# Edits to a minibinder against an Ignisphaera GIY-YIG nuclease family protein

The binder covered a strongly basic surface of its target, a GIY-YIG nuclease family protein from Ignisphaera. The patch combined a short helical stretch with loops bearing arginines, lysines and exposed aromatic rings.

Target sequence: MGKILLSTIPKAPGIYALILKVCQTLKIAIGSLGFTNLEPGIYCYIGSARGYGGLYSRIAHHIRKPKSRIRWHIDYLTNDPSVLIVSIVYAITNMDLESVFANNVSASRCWRPTIPHFGATDKRDYTHLYYCTCSYEECLRELQFVLEKLGLKPQTVTLNTH

Starting binder, 80 residues: MSDAGMTREQRSRRDLILLIEMLLRRLEAAGGAASAEERREYREARAAWERFEAGEFPSDDELDGYENVLDLDEEERARQ

The two are predicted to dock like this:
Amino acid sequence: MGKILLSTIPKAPGIYALILKVCQTLKIAIGSLGFTNLEPGIYCYIGSARGYGGLYSRIAHHIRKPKSRIRWHIDYLTNDPSVLIVSIVYAITNMDLESVFANNVSASRCWRPTIPHFGATDKRDYTHLYYCTCSYEECLRELQFVLEKLGLKPQTVTLNTH
Amino acid sequence: MSDAGMTREQRSRRDLILLIEMLLRRLEAAGGAASAEERREYREARAAWERFEAGEFPSDDELDGYENVLDLDEEERARQ
């Protein structure tokens, strides 16, 4: 099921929100960020895929467990058995809009920032990891709306992994 | 996350060599059945190598993409 849905994601460049479910309190060391705790709930990670392999290859990497190498802060989460990828919201674009997307999500009603500097090592953004304070559907709609506001066409893939 | 202190040139050389080796392996495994996309990917990787040798290094985004694809290939082969 997940493999079939993944095949519909293009190799084109773009930006995305990776929607995660943290199933239990997670005590975790995240590289240079040190130890942190995440409460159970719905989170999203804002990322981009502007290089070789595009959206397809980047999202395939996020879904794969176990990972042979930890490369990004998000890998510490997606490699953990208590973290599930629920859905992905993405849009095709050649523009460098990751920070703009993250900043708009930060300003939304339902998403609240989490770990400082997460996924933002080479950017001035506070964080690229947010937690959902509304219903899943409301949080999902806000991500789609932000992408539409940026002039993009959001696409949503649900992975049915609960 | 790679080894500390690797220069962009060293990273580019490693990634491009590994990418070309991966793509060539796939073409050889496909034989005459290789798709036009697979052949194009190989040609584009070779062109990137020639640009690298001329001093035009891949961008950070491109290197991230190469490494991502190389990790996926390694993980796929390990599962077989």
């Amino acid at each position: 099921m997940g493999k079939i849905l993944l095949s519909t994601i293009p190799k084109a460049p773009g930006i995305y929100a990776l929607i995660l479910k943290v199933c239990q309190t997670l005590k975790i060391a995240i590289g240079s960020l040190g130890f942190t705790n995440l409460e159970p709930g719905i989170y999203c990670y804002i990322g981009s895929a502007r290089g070789y392999g595009g959206l397809y290859s980047r999202i395939a990497h996020h879904i794969r467990k176990p990972k042979s190498r930890i490369r990004w802060h998000i890998d510490y989460l997606t490699n953990d058995p208590s973290v599930l990828i629920v859905s992905i919201v993405y849009a095709i674009t050649n523009m460098d809009l990751e920070s703009v997307f993250a900043n708009n999500v930060s300003a939304s009603r339902c998403w609240r920032p989490t770990i400082p500097h997460f996924g933002a090592t080479d950017k001035r953004d506070y964080t690229h990891l947010y937690y959902c304070t509304c219903s899943y559907e409301e949080c999902l709609r806000e991500l789609q709306f932000v992408l539409e506001k940026l002039g993009l066409k959001p696409q949503t893939v649900t992975l049915n992994t609960h | 996350m790679s080894d500390a202190g690797m220069t962009r040139e060293q990273r580019s050389r490693r990634d491009l060599i590994l990418l070309i080796e991966m793509l060539l392996r796939r073409l050889e495994a496909a034989g005459g059945a290789a798709s036009a996309e697979e052949r194009r990917e190989y040609r584009e990787a070779r062109a990137a190598w020639e640009r690298f040798e001329a001093g035009e290094f891949p961008s950070d985004d491109e290197l991230d993409g190469y490494e991502n694809v190389l990790d996926l290939d390694e993980e796929e082969r390990a599962r077989q």

The binder's third helix supplied most of the contacts, meeting target Ser57, Ala60 and His61 and the loop from Arg64 to Trp72. Binder helices 1 and 2 reached target Tyr52 and Lys11, respectively. All structures and binding effects here are computed predictions, not experimental findings. Each mutant was made from, and compared with, the incumbent, meaning the best design up to that point.

## Asn68Tyr and Val69Ser

Binder Asn68 hydrogen-bonded to target His61 and the Ser57 backbone, while binder Val69 lay against target Tyr52. The double mutant was predicted to bind more weakly. The new tyrosine touched target Arg58, His61 and Trp72, hydrogen-bonding to the last, and the serine kept the Tyr52 contact and bonded to Ser57. Added bulk or lost nonpolar surface may have outweighed these gains.

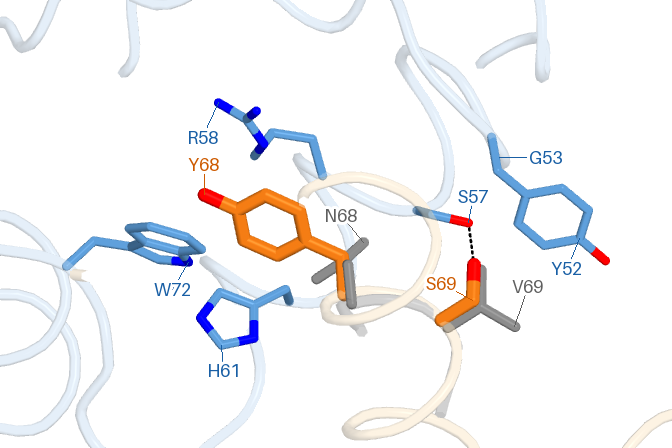
Asn68Tyr and Val69Ser near target Tyr52, Ser57, His61 and Trp72, with old side chains gray, new ones orange and target residues blue. Here and below, any dashes link polar atoms that lie close in one sampled model; the text follows the consensus of the predictions, so the two can differ.

## Asn68Thr

Here binder Asn68, with its hydrogen bonds to target Ser57 and His61, was replaced alone. The modelled interaction got stronger, and the mutant became the incumbent. Threonine rested against both residues without either bond, suggesting that a compact, branched shape mattered more here than hydrogen bonding.

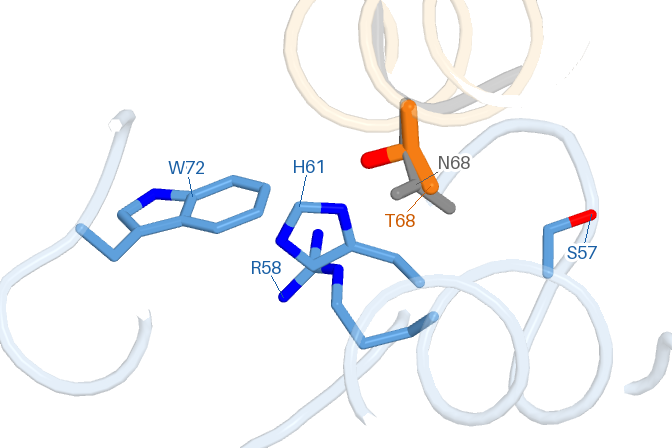
Asn68Thr beside target Ser57, Arg58, His61 and Trp72.

## Asp61Glu

Binder Asp61 leaned on target Arg50 and formed a salt bridge with it. Lengthening it to glutamate was predicted to destabilize the complex. Both interactions survived, so the contacts did not explain the loss, though a more flexible side chain may cost more to hold in place.

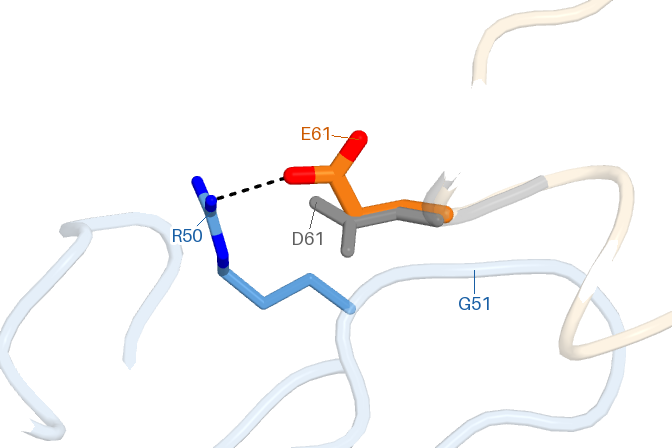
Asp61Glu with target Arg50 and Gly51.

## Asp61Asn

This edit kept the size of binder Asp61, the partner of target Arg50, but removed its charge. Predicted binding was far weaker, and the model could not place the binder reliably. Asparagine cannot form a salt bridge, which pointed to the charge pair as an anchor.

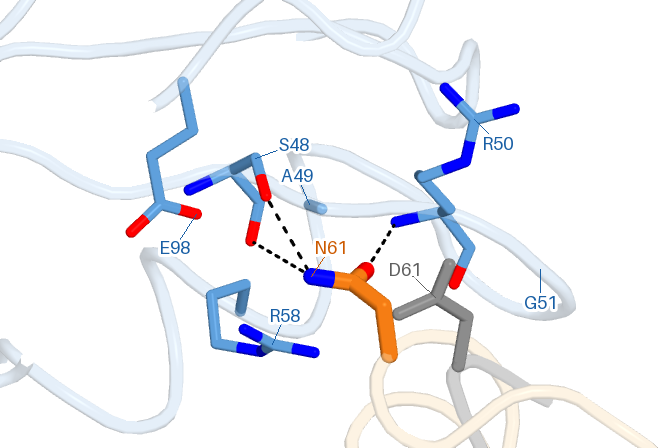
Asp61Asn among target residues including Arg50, Arg58 and Glu98.

## Glu37Trp and Asp61Gln

In the incumbent, binder Glu37 paired with target Lys11 and binder Asp61 with target Arg50. Replacing both was predicted to destabilize the complex greatly. The binder shifted, with tryptophan lying along target Lys11, Ala12 and Pro13 and glutamine bonding to target Asp122. The salt bridges from binder Glu41 and Asp71 to target Lys11 and Arg69 also disappeared. Removing two acids probably loosened the hold on this basic surface.

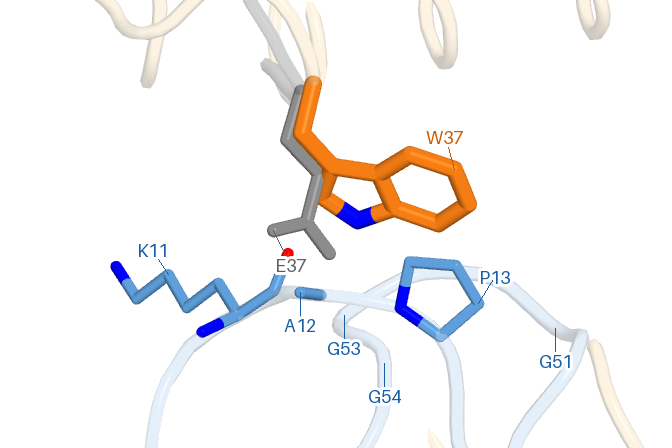
Glu37Trp near target Lys11, Ala12 and Pro13, with the old binder laid onto the new pose.

## Leu19Tyr and Asp71Glu

Binder Leu19, on helix 1, touched target Tyr52, and binder Asp71 bridged target Arg69 and Arg71. With both enlarged, the modelled interaction became much weaker and no trustworthy pose emerged. Crowding at Tyr52 or a misplaced carboxylate could have been responsible, but the two effects were not separated.

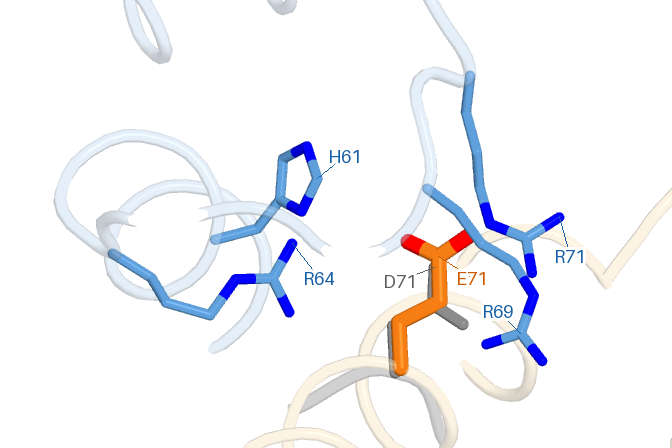
Asp71Glu near target Arg69 and Arg71, with the mutant laid onto the earlier design's pose.

## Glu62Asp and Thr68Ser

Binder Glu62 only grazed target Gly51 and Tyr52, whereas binder Thr68 sat against target Ser57 and His61. This mutant was predicted to bind far more weakly. The aspartate gained a hydrogen bond to the Tyr52 backbone, and the serine gained one to target Arg71 but left His61. Binder Glu74 also lost its salt bridge to target Arg69. Threonine's methyl group may have been needed for packing, although neither edit was tried alone.

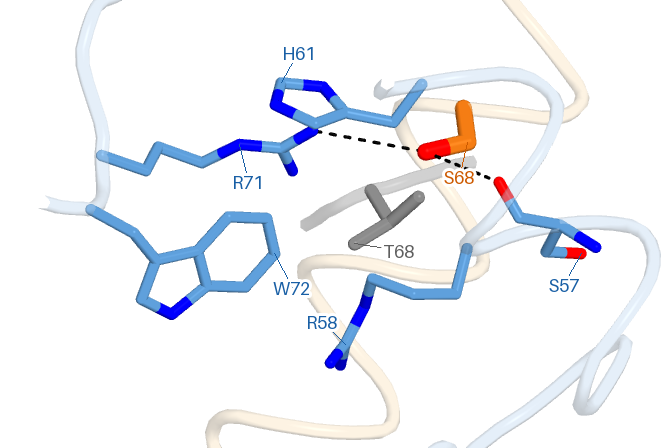
Thr68Ser with target Ser57, His61, Arg71 and Trp72.

## Leu23Arg and Asp71Asn

Binder Leu23 lay at the fringe of target Tyr52, and binder Asp71 paired with target Arg69 and Arg71. Together the edits were predicted to be highly destabilizing, leaving the binder's position uncertain. One added a positive charge and the other removed a negative one, both plausibly unfavorable against a basic patch.

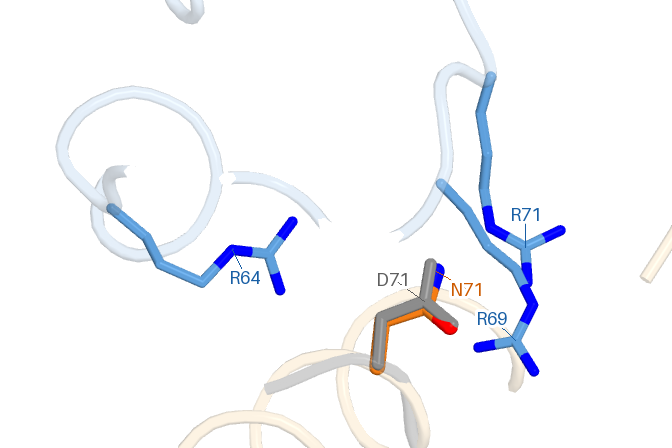
Asp71Asn near target Arg64, Arg69 and Arg71, with the mutant laid onto the earlier design's pose.

## Leu72Val

In the incumbent, binder Leu72 nestled against target Ser57, Ala60 and Arg64. Shortening it weakened the modelled interaction. Valine retained only Arg64 and was probably too small to reach across the target helix.

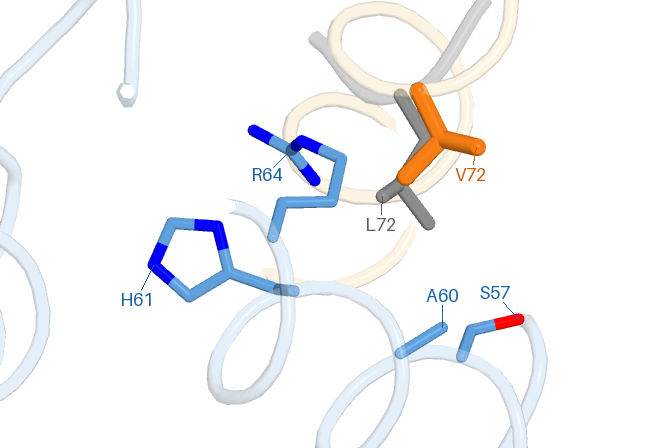
Leu72Val facing target Ser57, Ala60, His61 and Arg64.

## Glu62Asn and Leu72Ile

These edits changed binder Glu62, marginally in contact with target Gly51 and Tyr52, and binder Leu72, which met target Ser57, Ala60 and Arg64. The mutant was predicted to bind more tightly, and both edits joined Thr68 in the new incumbent. Asparagine hydrogen-bonded to the Tyr52 backbone, while isoleucine covered Ala60, His61 and Arg64. Isoleucine preserves the bulk that valine lacked and may have fitted better than leucine, but the gain could not be assigned to either edit.

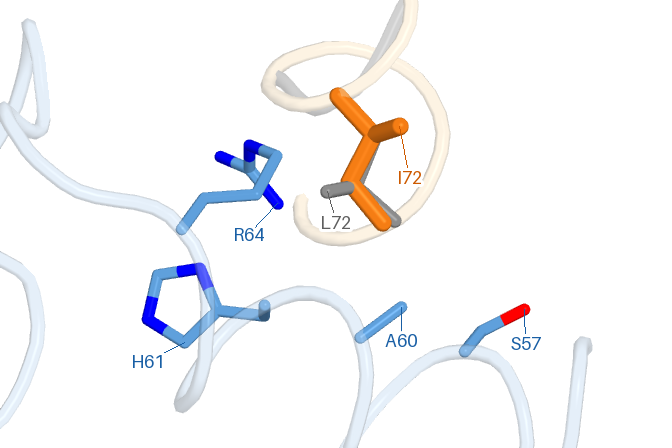
Leu72Ile facing target Ser57, Ala60, His61 and Arg64.

## Thr68Tyr

Binder Thr68, seated on target Ser57 and His61, was exchanged for an aromatic residue. A large drop in predicted binding followed, with no dependable pose. The ring was probably too bulky for close packing against the target helix, consistent with the earlier mutant carrying tyrosine here.

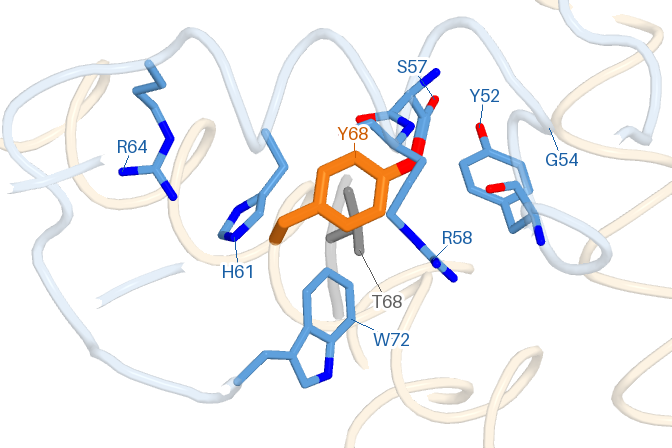
Thr68Tyr among target residues including Ser57, Arg58, His61 and Trp72.

## Leu19Ser

Binder Leu19 gave target Tyr52 a nonpolar surface to rest on. With serine there, the modelled interaction got much weaker. No reliable arrangement of the complex was found, perhaps because a small polar residue left the ring uncovered or disturbed the binder's own helix packing.

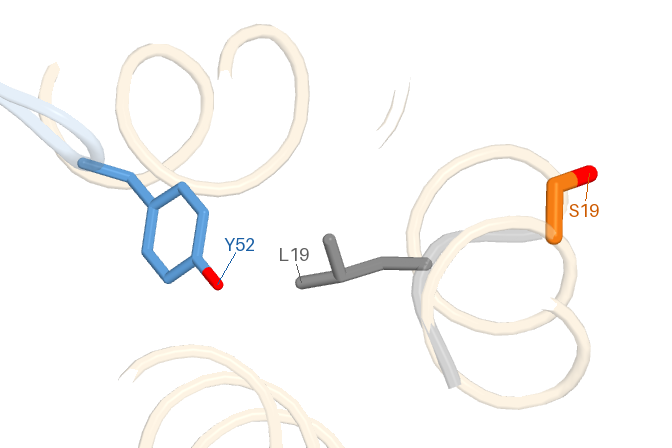
Leu19Ser near target Tyr52, with the mutant laid onto the earlier design's pose.

## Val69Arg and Glu75Lys

Binder Val69 touched target Tyr52. Binder Glu75 lay along target Arg64, Lys67 and Ser68, forming a salt bridge to Arg64 and hydrogen bonds to the side chain and backbone of Ser68. The pair of edits was predicted to destabilize the complex severely. In a shifted pose, the new arginine still met Tyr52 but came near target Lys11, and the new lysine hardly reached Arg64. Charge repulsion and the loss of the glutamate's network were likely causes.

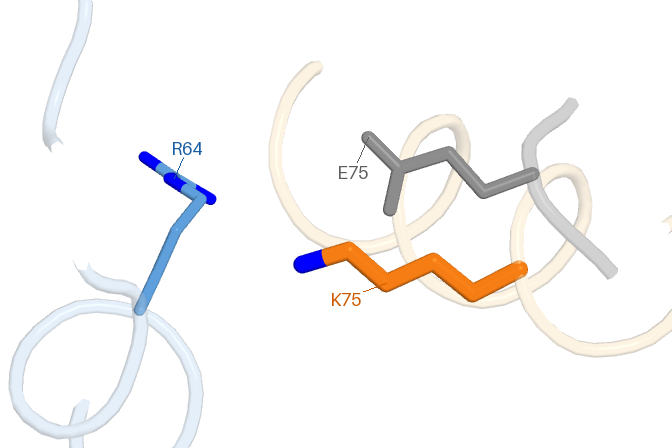
Glu75Lys near target Arg64, with the old binder laid onto the new pose.

## Glu74Ala and Arg79Asn

Near the binder's C-terminus, Glu74 formed a salt bridge with target Arg69, and Arg79 bonded to the backbone of target Pro66. The mutant was predicted to bind more weakly. Neither replacement held a lasting contact, and binder Glu75 no longer packed against target Ser68. The shorter side chains apparently loosened the helix end from the target loop.

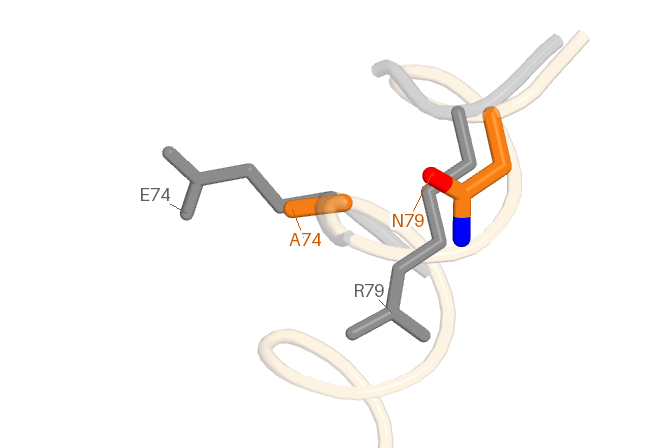
Arg79Asn and Glu74Ala, with the old binder laid onto the new pose and no target residue close enough to be drawn.

## Glu41Phe

Binder Glu41, on helix 2, shared target Lys11 with binder Glu37. Phenylalanine made the modelled interaction far weaker, and the binding mode became uncertain. An uncharged ring cannot replace a salt bridge, and its bulk may also have interfered.

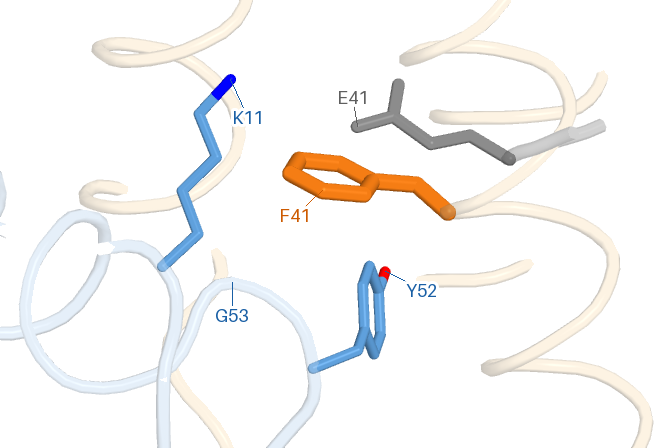
Glu41Phe with target Lys11, Tyr52 and Gly53.

## Leu23His

Binder Leu23 made only glancing contact with target Tyr52. Changing it to histidine was predicted to weaken binding sharply. The histidine hydrogen-bonded to Tyr52, but the binder moved, separating its Ile72 from target Ala60 and breaking the salt bridge between its Asp71 and target Arg71. Leucine may have helped set the binder's shape or orientation despite its slight contact.

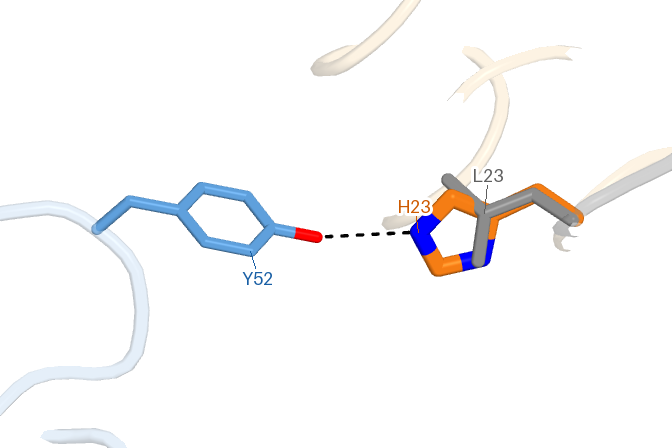
Leu23His beside target Tyr52, with the old binder laid onto the new pose.

## Asp61Glu and Ile72Pro

Binder Asp61 held target Arg50, and binder Ile72 covered target Ala60, His61 and Arg64. This mutant was predicted to bind much more weakly and gave no credible pose. Asp61Glu alone had produced a smaller loss in an earlier incumbent, so proline probably added to the damage by distorting helix 3.

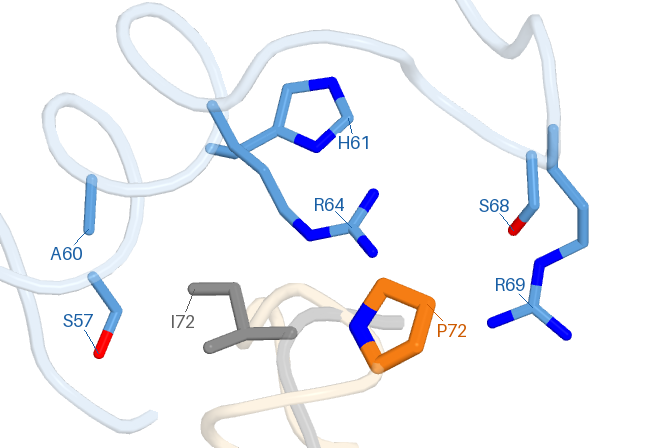
Ile72Pro near target Ser57, Ala60, His61 and Arg64.

## The resulting design

The best design overall carried Glu62Asn, Asn68Thr and Leu72Ile. It was predicted to bind far more tightly than the starting binder, with a confidently modelled interface.

Final sequence: MSDAGMTREQRSRRDLILLIEMLLRRLEAAGGAASAEERREYREARAAWERFEAGEFPSDDNLDGYETVLDIDEEERARQ

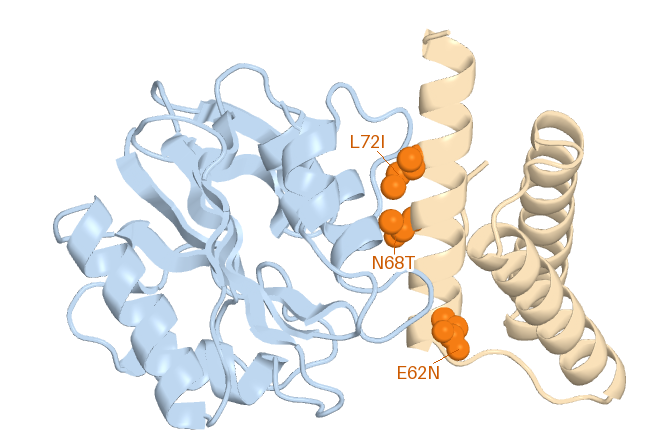
The final complex, with the target pale blue, the binder pale orange and side chains that differ from the start as orange spheres.

## What the target wants from a binder

The predictions favored acidic side chains facing the target's basic ones. The clearest cases were binder Asp61 opposite target Arg50, where both length and charge mattered, and binder Glu41 opposite target Lys11. Binder Glu37, Asp71, Glu74 and Glu75 extended this pattern to target Lys11, Arg71, Arg69 and Arg64, though each was changed only alongside another edit.

Against the target helix from Ser57 to His61, the models preferred a compact threonine at binder position 68 and a full-sized aliphatic residue at 72. Isoleucine there came paired with binder Asn62, which bonded to the target Tyr52 backbone. Around the Tyr52 ring, they favored retaining nonpolar Leu19, Leu23 and Val69 on the binder.

The predictions argued against neutralizing the interface acids, adding positive charge, introducing bulky aromatics at binder positions 41 or 68, and putting proline in helix 3. A new hydrogen bond was a poor guide by itself, since several mutants gained one while giving up packing or salt bridges and were predicted to bind more weakly.